Scientist: What is the target?

Colleague: The small subunit of assimilatory nitrite reductase [NAD(P)H] from Pseudomonadota, possibly just one domain of it. The site combines an acidic loop with nearby aromatic side chains and short stretches of strand.

Scientist: The target sequence is MTNKHFACKVEDVPTDAAKIVTVSNMPIGVFKLNDGFHALLNICPHKGAALCEGPVCGTTKETDSTEFVYDRAGEIVRCAWHGWEFDIRSGEFLVDPKVKTRRFDVSVEGSDIYVHM

The starting 94-residue minibinder is QNHFDLSDVEFSGSASDKYVKEVVAALIKYFRSSGAIILRARQDKLDPNIIHYKITRDGKIYNIRVFFDPEEDEVEFQMSNLRLYYNKPVKKLQ

Colleague: All the structures and outcomes we discuss are computed, and none is measured.

Scientist: Each round alters the binder, starting from the best design so far. What about lysine in place of Arg42, a strand residue lying against the target's Phe68?

Colleague: Predicted binding is essentially unchanged, and lysine is not kept. It also rests on Phe68, suggesting that either long side chain can cover the ring.

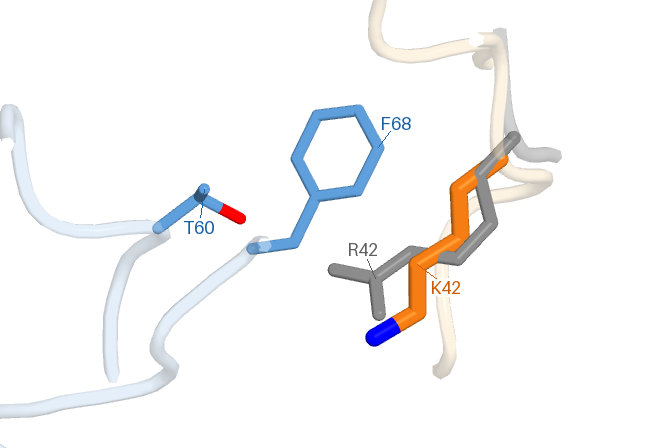
Lysine in place of binder Arg42 near target Thr60 and Phe68, with the old side chain gray, the new one orange and target residues blue. Here and below, any dashes link polar atoms that lie close in one sampled model; the discussion ignores those that don't recur across predictions.

Scientist: And arginine in place of Lys54, methionine in place of Phe67 and tryptophan in place of Ser80?

Colleague: Lys54 hydrogen-bonds to the target's Thr63 and Ser65 backbone, Phe67 touches its Trp81 and His82, and Ser80 meets its Glu62. This ranks worse and is dropped. No reliable bound arrangement emerges, so the cause is unclear.

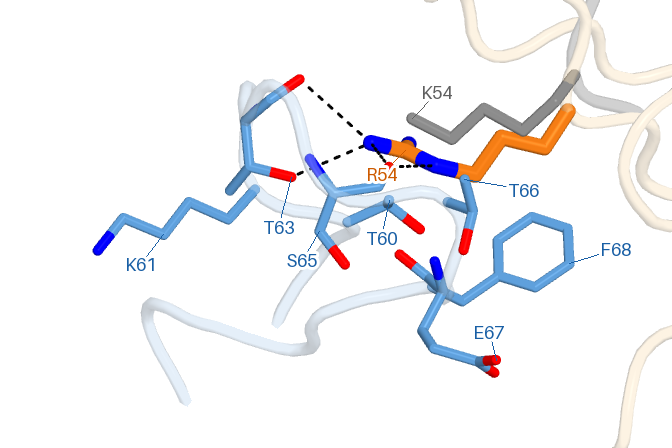
Arginine in place of binder Lys54, with target Thr63, Ser65 and Phe68.

Scientist: What about glycine in place of Asp8, a loop residue without lasting target contact, and lysine in place of Arg83, which grazes the target's Val95, Asp96 and Pro97?

Colleague: The pair ranks better and is kept. Gly8 makes no steady contact and Lys83 only brushes Val95. Binder Asn63 gains a hydrogen bond to target Glu62, but other contacts disappear, so the gain has no clear explanation.

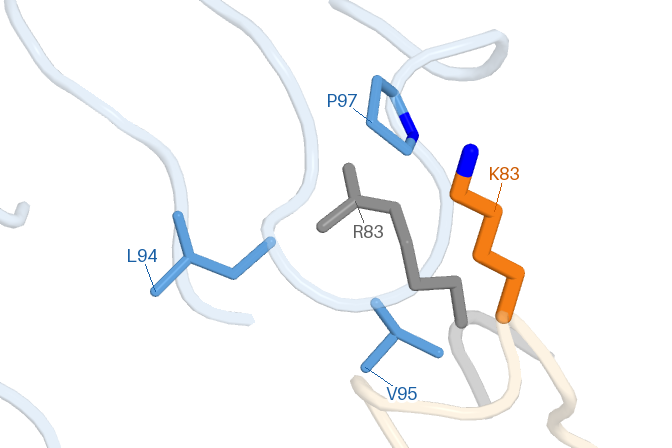
Lysine in place of binder Arg83, with target Leu94, Val95 and Pro97.

Scientist: Next, methionine in place of Arg42, on target Phe68, and lysine in place of Ser80, now hydrogen-bonded to target Glu62?

Colleague: Predicted affinity decreases, so the pair is set aside. Met42 still covers Phe68, but Lys80 touches Glu62 without the hydrogen bond, and binder Asn63 loses its bond there too. Disturbing that polar network may be the cost.

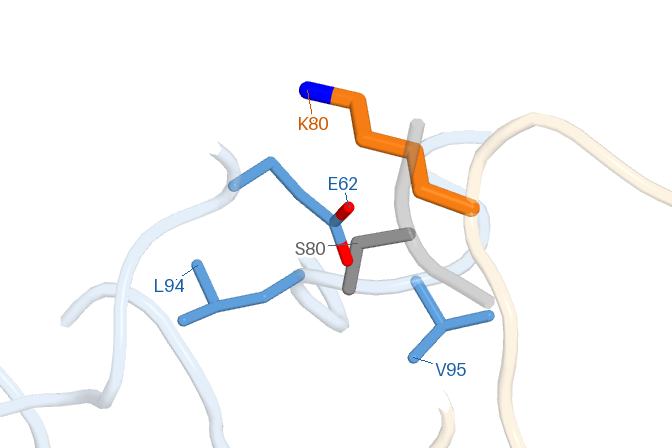
Lysine in place of binder Ser80, with target Glu62, Leu94 and Val95.

Scientist: How about methionine in place of Arg42, tyrosine in place of Phe67 and asparagine in place of Met79?

Colleague: The old residues touch the target's Phe68, His82 and, faintly, Val95, respectively. Predicted binding is stronger, and all three carry forward. Met42 stays on Phe68, and Asn79 makes only glancing contact. Tyr67 retains His82 and hydrogen-bonds to the target's Trp81 backbone. Its added hydroxyl plausibly helps, though it isn't tested alone.

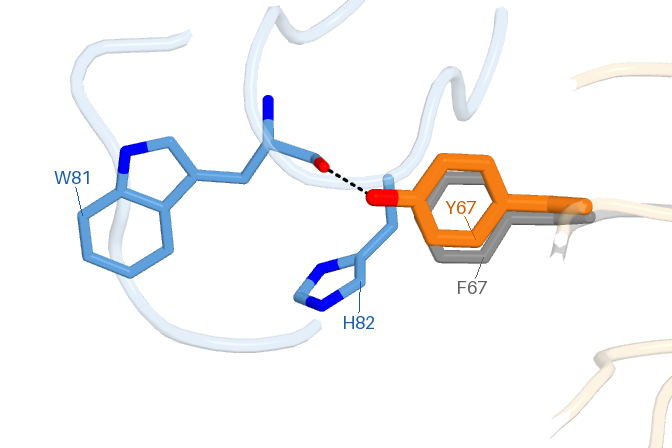
Tyrosine in place of binder Phe67, with target Trp81 and His82.

Scientist: Now lysine in place of Leu39, serine in place of Leu46, methionine in place of Ile50 and asparagine in place of Gln78?

Colleague: On the target, Leu39 grazes Thr66, Leu46 rests on Cys57 and Arg78, Ile50 skims Arg78 and Gly83, and Gln78 lies against Val95. The set ranks far worse and is discarded. Lys39 and Met50 make fuller contact, but the smaller Ser46 and Asn78 largely lose theirs, perhaps leaving gaps.

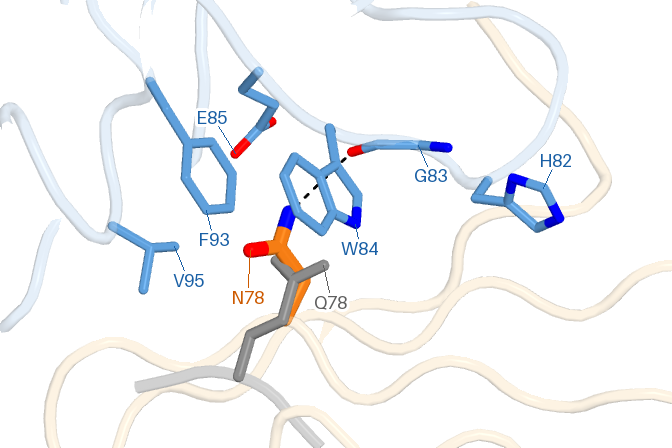
Asparagine in place of binder Gln78, with target Trp84, Phe93 and Val95.

Scientist: What of valine in place of Ala41, phenylalanine in place of Tyr53, arginine in place of Lys54 and isoleucine in place of Ser80?

Colleague: The first two hardly reach target Phe68. Lys54 bonds to the target's Thr63 and Ser65, and Ser80 makes a backbone hydrogen bond with its Glu62. Predicted affinity decreases sharply, and none is kept. Arg54 preserves its bonds and adds one to the Glu67 backbone, while Ile80 leaves Glu62 for target Leu94. That departure may matter, but the other substitutions could too.

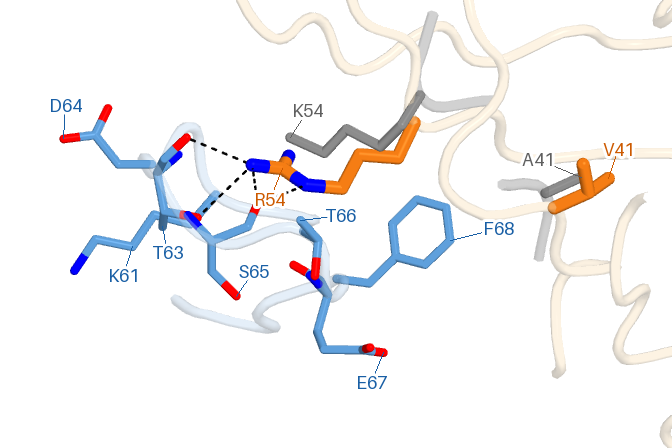
Arginine in place of binder Lys54 and valine in place of Ala41, with target Thr63, Ser65, Glu67 and Phe68.

Scientist: And phenylalanine in place of Tyr53, glutamate in place of Lys54, phenylalanine in place of Asn79 and isoleucine in place of Ser80?

Colleague: Tyr53, Lys54 and Ser80 start with those same contacts, and Asn79 skirts the target's Glu62 and Val95. This ranks far worse and is dropped, with no dependable placement on the target. Glutamate facing an acidic loop and backbone oxygens is one plausible cause.

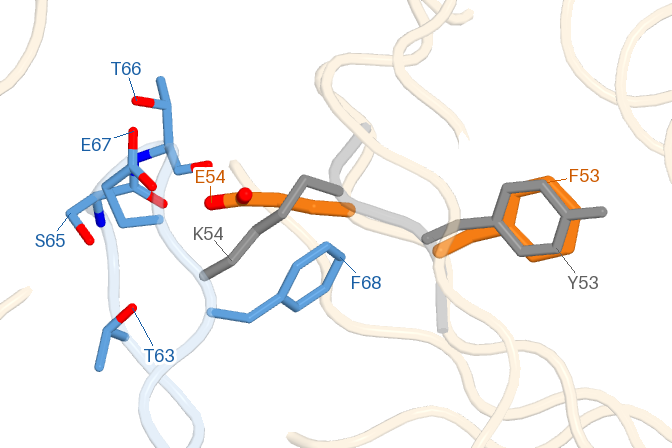
Glutamate in place of binder Lys54 and phenylalanine in place of Tyr53, overlaid on the earlier design's pose, with target Thr63, Ser65 and Phe68.

Scientist: What about leucine in place of Lys54, the strand residue bonded to the target's Thr63 and Ser65?

Colleague: That is predicted to weaken binding greatly, so lysine stays. Leucine touches the target's Thr66, Glu67 and Phe68, but its side chain cannot donate hydrogen bonds. As a lone substitution, it suggests that nonpolar contact cannot replace lysine's charged tip.

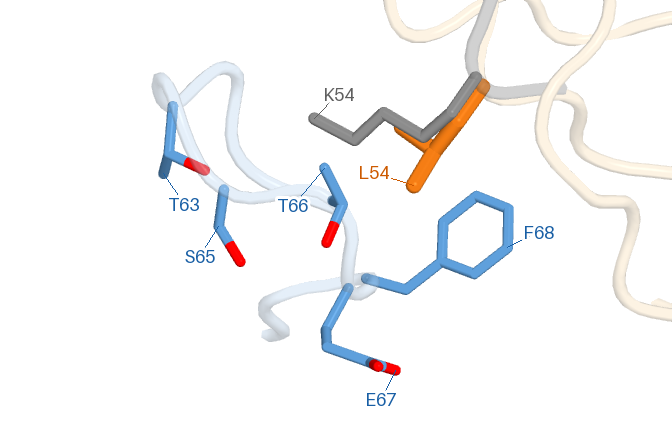
Leucine in place of binder Lys54, with target Thr63, Ser65 and Phe68.

Scientist: Then tryptophan in place of Arg40 and glutamine in place of Ile61?

Colleague: Arg40 forms a salt bridge with target Glu67 and leans on Phe68, while Ile61 sits against the target's Asp64 and Ser65. Predicted binding is much weaker, and both are dropped. The binder's position becomes uncertain, possibly because a charge pair and a nonpolar support go together.

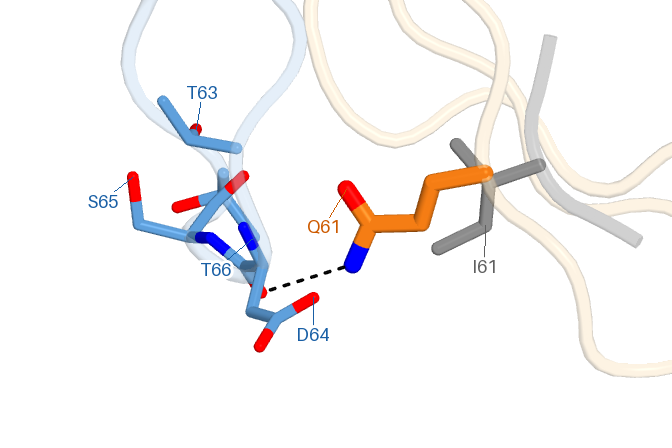
Glutamine in place of binder Ile61, with target Asp64 and Ser65.

Scientist: How about threonine in place of Ile50, arginine in place of Tyr67 and isoleucine in place of Asn81?

Colleague: Ile50 skims the target's Arg78 and Gly83, Tyr67 engages its Trp81 and His82, and Asn81 touches its Glu62. This ranks far worse and is not kept. No trustworthy complex is predicted, so blaming the lost tyrosine ring is only a guess.

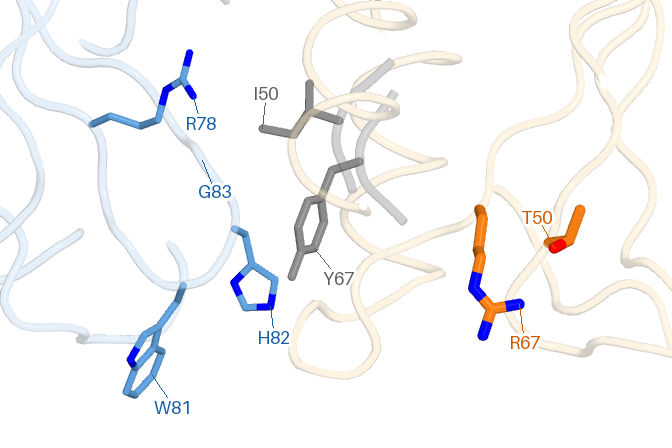
Arginine in place of binder Tyr67 and threonine in place of Ile50, overlaid on the earlier design's pose, with target Arg78, Trp81 and His82.

Scientist: And lysine in place of Asn81, that loop residue against target Glu62?

Colleague: Predicted affinity increases, making this the best design so far. Lys81 forms salt bridges with the target's Glu62 and Asp64, and binder Asn79 gains a hydrogen bond to Glu62. A flexible positive side chain appears to suit this acidic patch.

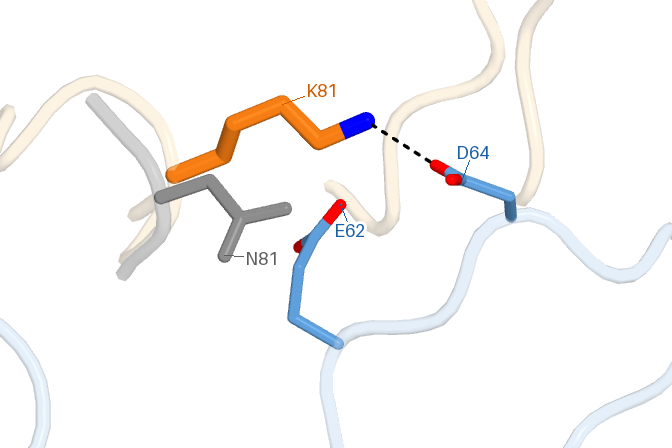
Lysine in place of binder Asn81, with target Glu62 and Asp64.

Scientist: Next, glutamine in place of Ser34, tyrosine in place of His52, phenylalanine in place of Tyr53 and leucine in place of Thr56?

Colleague: Ser34, in a helix, and Thr56, in a strand, lack steady target contact. His52 lies against the target's Thr60 and Phe68, which Tyr53 only brushes. The set ranks better and carries forward. Each position keeps the same partners, or none. The larger Tyr52 ring may fit more snugly, or the fold may benefit, but the contacts don't settle it.

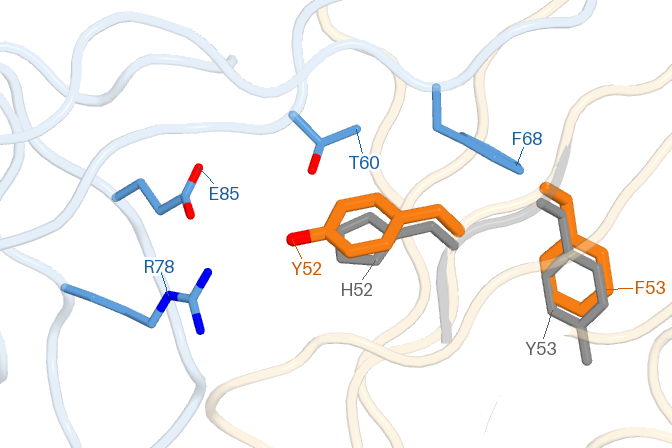
Tyrosine in place of binder His52 and phenylalanine in place of Tyr53, with target Thr60 and Phe68.

Scientist: What about isoleucine in place of Tyr52, asparagine in place of Lys54 and threonine in place of Ile61?

Colleague: Tyr52 covers the target's Thr60 and Phe68, Lys54 bonds to its Thr63, Ser65 and Glu67, and Ile61 supports its Asp64 and Ser65. Predicted binding is far weaker, so the set is dropped. Ile52 keeps its partners, but Asn54 loses the hydrogen bonds and Thr61 scarcely reaches the loop. Those shorter side chains probably hold it poorly.

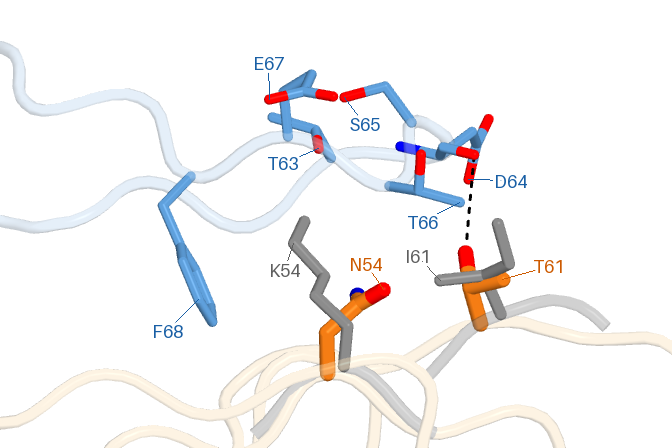
Asparagine in place of binder Lys54 and threonine in place of Ile61, with target Thr63, Asp64, Ser65 and Glu67.

Scientist: And glutamate in place of Asp47, lysine in place of Asn63, glutamate in place of Lys83 and histidine in place of Leu84?

Colleague: On the target, Asp47 grazes Arg78, Asn63 touches Glu62 and bonds to the Thr63 backbone, Lys83 rests on Asp96, and Leu84 brushes Val95. This ranks far worse and is discarded. Lys63 shifts toward target Thr60, while Glu83 and His84 lose contact. Repulsion between Glu83 and Asp96 may contribute.

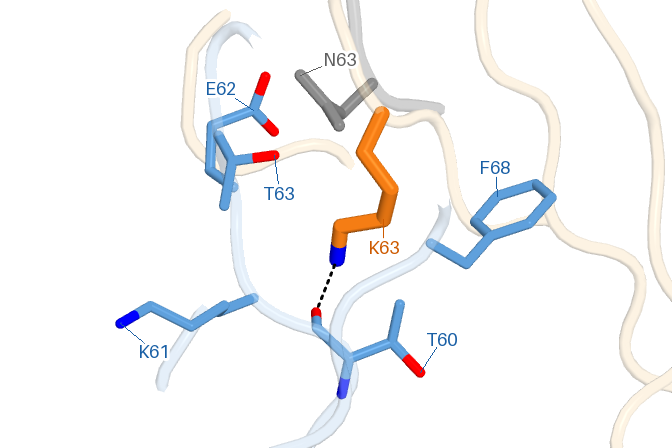
Lysine in place of binder Asn63, with target Thr60, Glu62 and Thr63.

Scientist: How about methionine in place of Tyr52, on the target's Thr60 and Phe68, and tyrosine in place of Phe53, just touching Phe68?

Colleague: Predicted affinity decreases steeply, and neither is kept. Both retain their partners, although hydrogen bonds rearrange nearby. A flat ring may suit position 52 better than a flexible chain, but the restored hydroxyl at 53 could also matter.

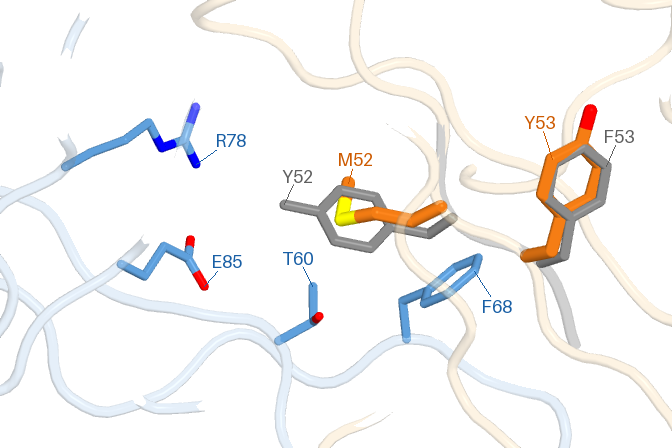
Methionine in place of binder Tyr52 and tyrosine in place of Phe53, with target Thr60 and Phe68.

Scientist: And tyrosine in place of Phe53, at the edge of target Phe68, with aspartate in place of Ser80, backbone-bonded to target Glu62?

Colleague: The pair is predicted to weaken binding greatly and is dropped. Asp80 keeps the bond but brings negative charge beside Glu62, a likely penalty. Tyr53 still only grazes Phe68, yet it appears in the previous round too and may share responsibility.

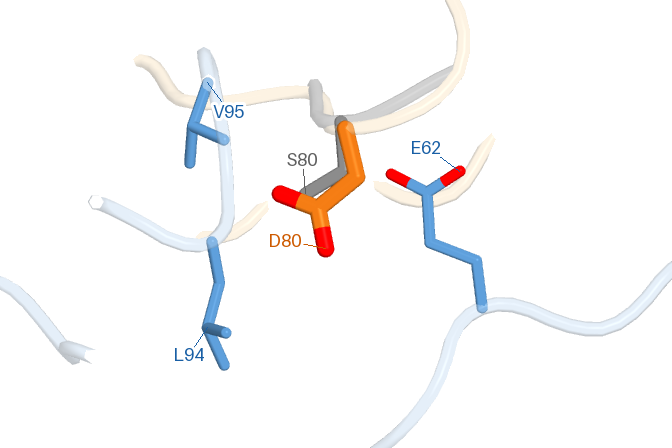
Aspartate in place of binder Ser80, with target Glu62, Leu94 and Val95.

Scientist: Which design is best overall?

Colleague: The one from round thirteen, which ranks far better than the start and has a confidently predicted interface. It carries Gly8, Gln34, Met42, Tyr52, Phe53, Leu56, Tyr67, Asn79, Lys81 and Lys83.

Its sequence is QNHFDLSGVEFSGSASDKYVKEVVAALIKYFRSQGAIILRAMQDKLDPNIIYFKILRDGKIYNIRVYFDPEEDEVEFQNSKLKLYYNKPVKKLQ

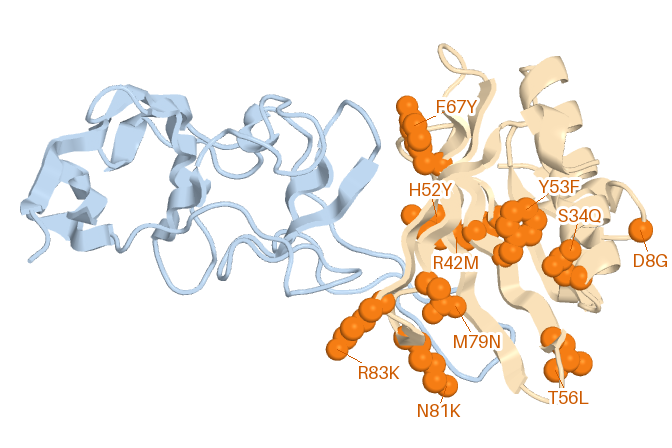
The final complex, with the target pale blue, the binder pale orange and side chains that differ from the start as orange spheres.

Scientist: So what does this target want from a binder?

Colleague: The predictions favor positive and polar groups along its acidic loop. Binder Lys54 and Lys81 have the clearest support, each from a lone substitution, though the final model shows Lys81 holding target Glu62 through a backbone hydrogen bond without the earlier salt bridges. Binder Arg40 pairs with Glu67, while Asn63 and a small, neutral Ser80 sit against Glu62.

Around these, the predictions favor nonpolar cover: binder Met42 and Tyr52 on target Phe68, Ile61 against Asp64 and Ser65, Leu46 on Cys57, Tyr67 on His82, and Tyr85 on Trp84, Phe93 and Val95. The binder's Asp44, Arg65 and Glu76, never varied, add polar links to the target's Arg78, Glu85 and Trp84, respectively.

Above all, the predictions argue against giving up binder Lys54. More tentatively, since these substitutions come in groups, they disfavor acids at 54, 80 or 83, bulk at 80, and smaller or more polar side chains at 46 and 61.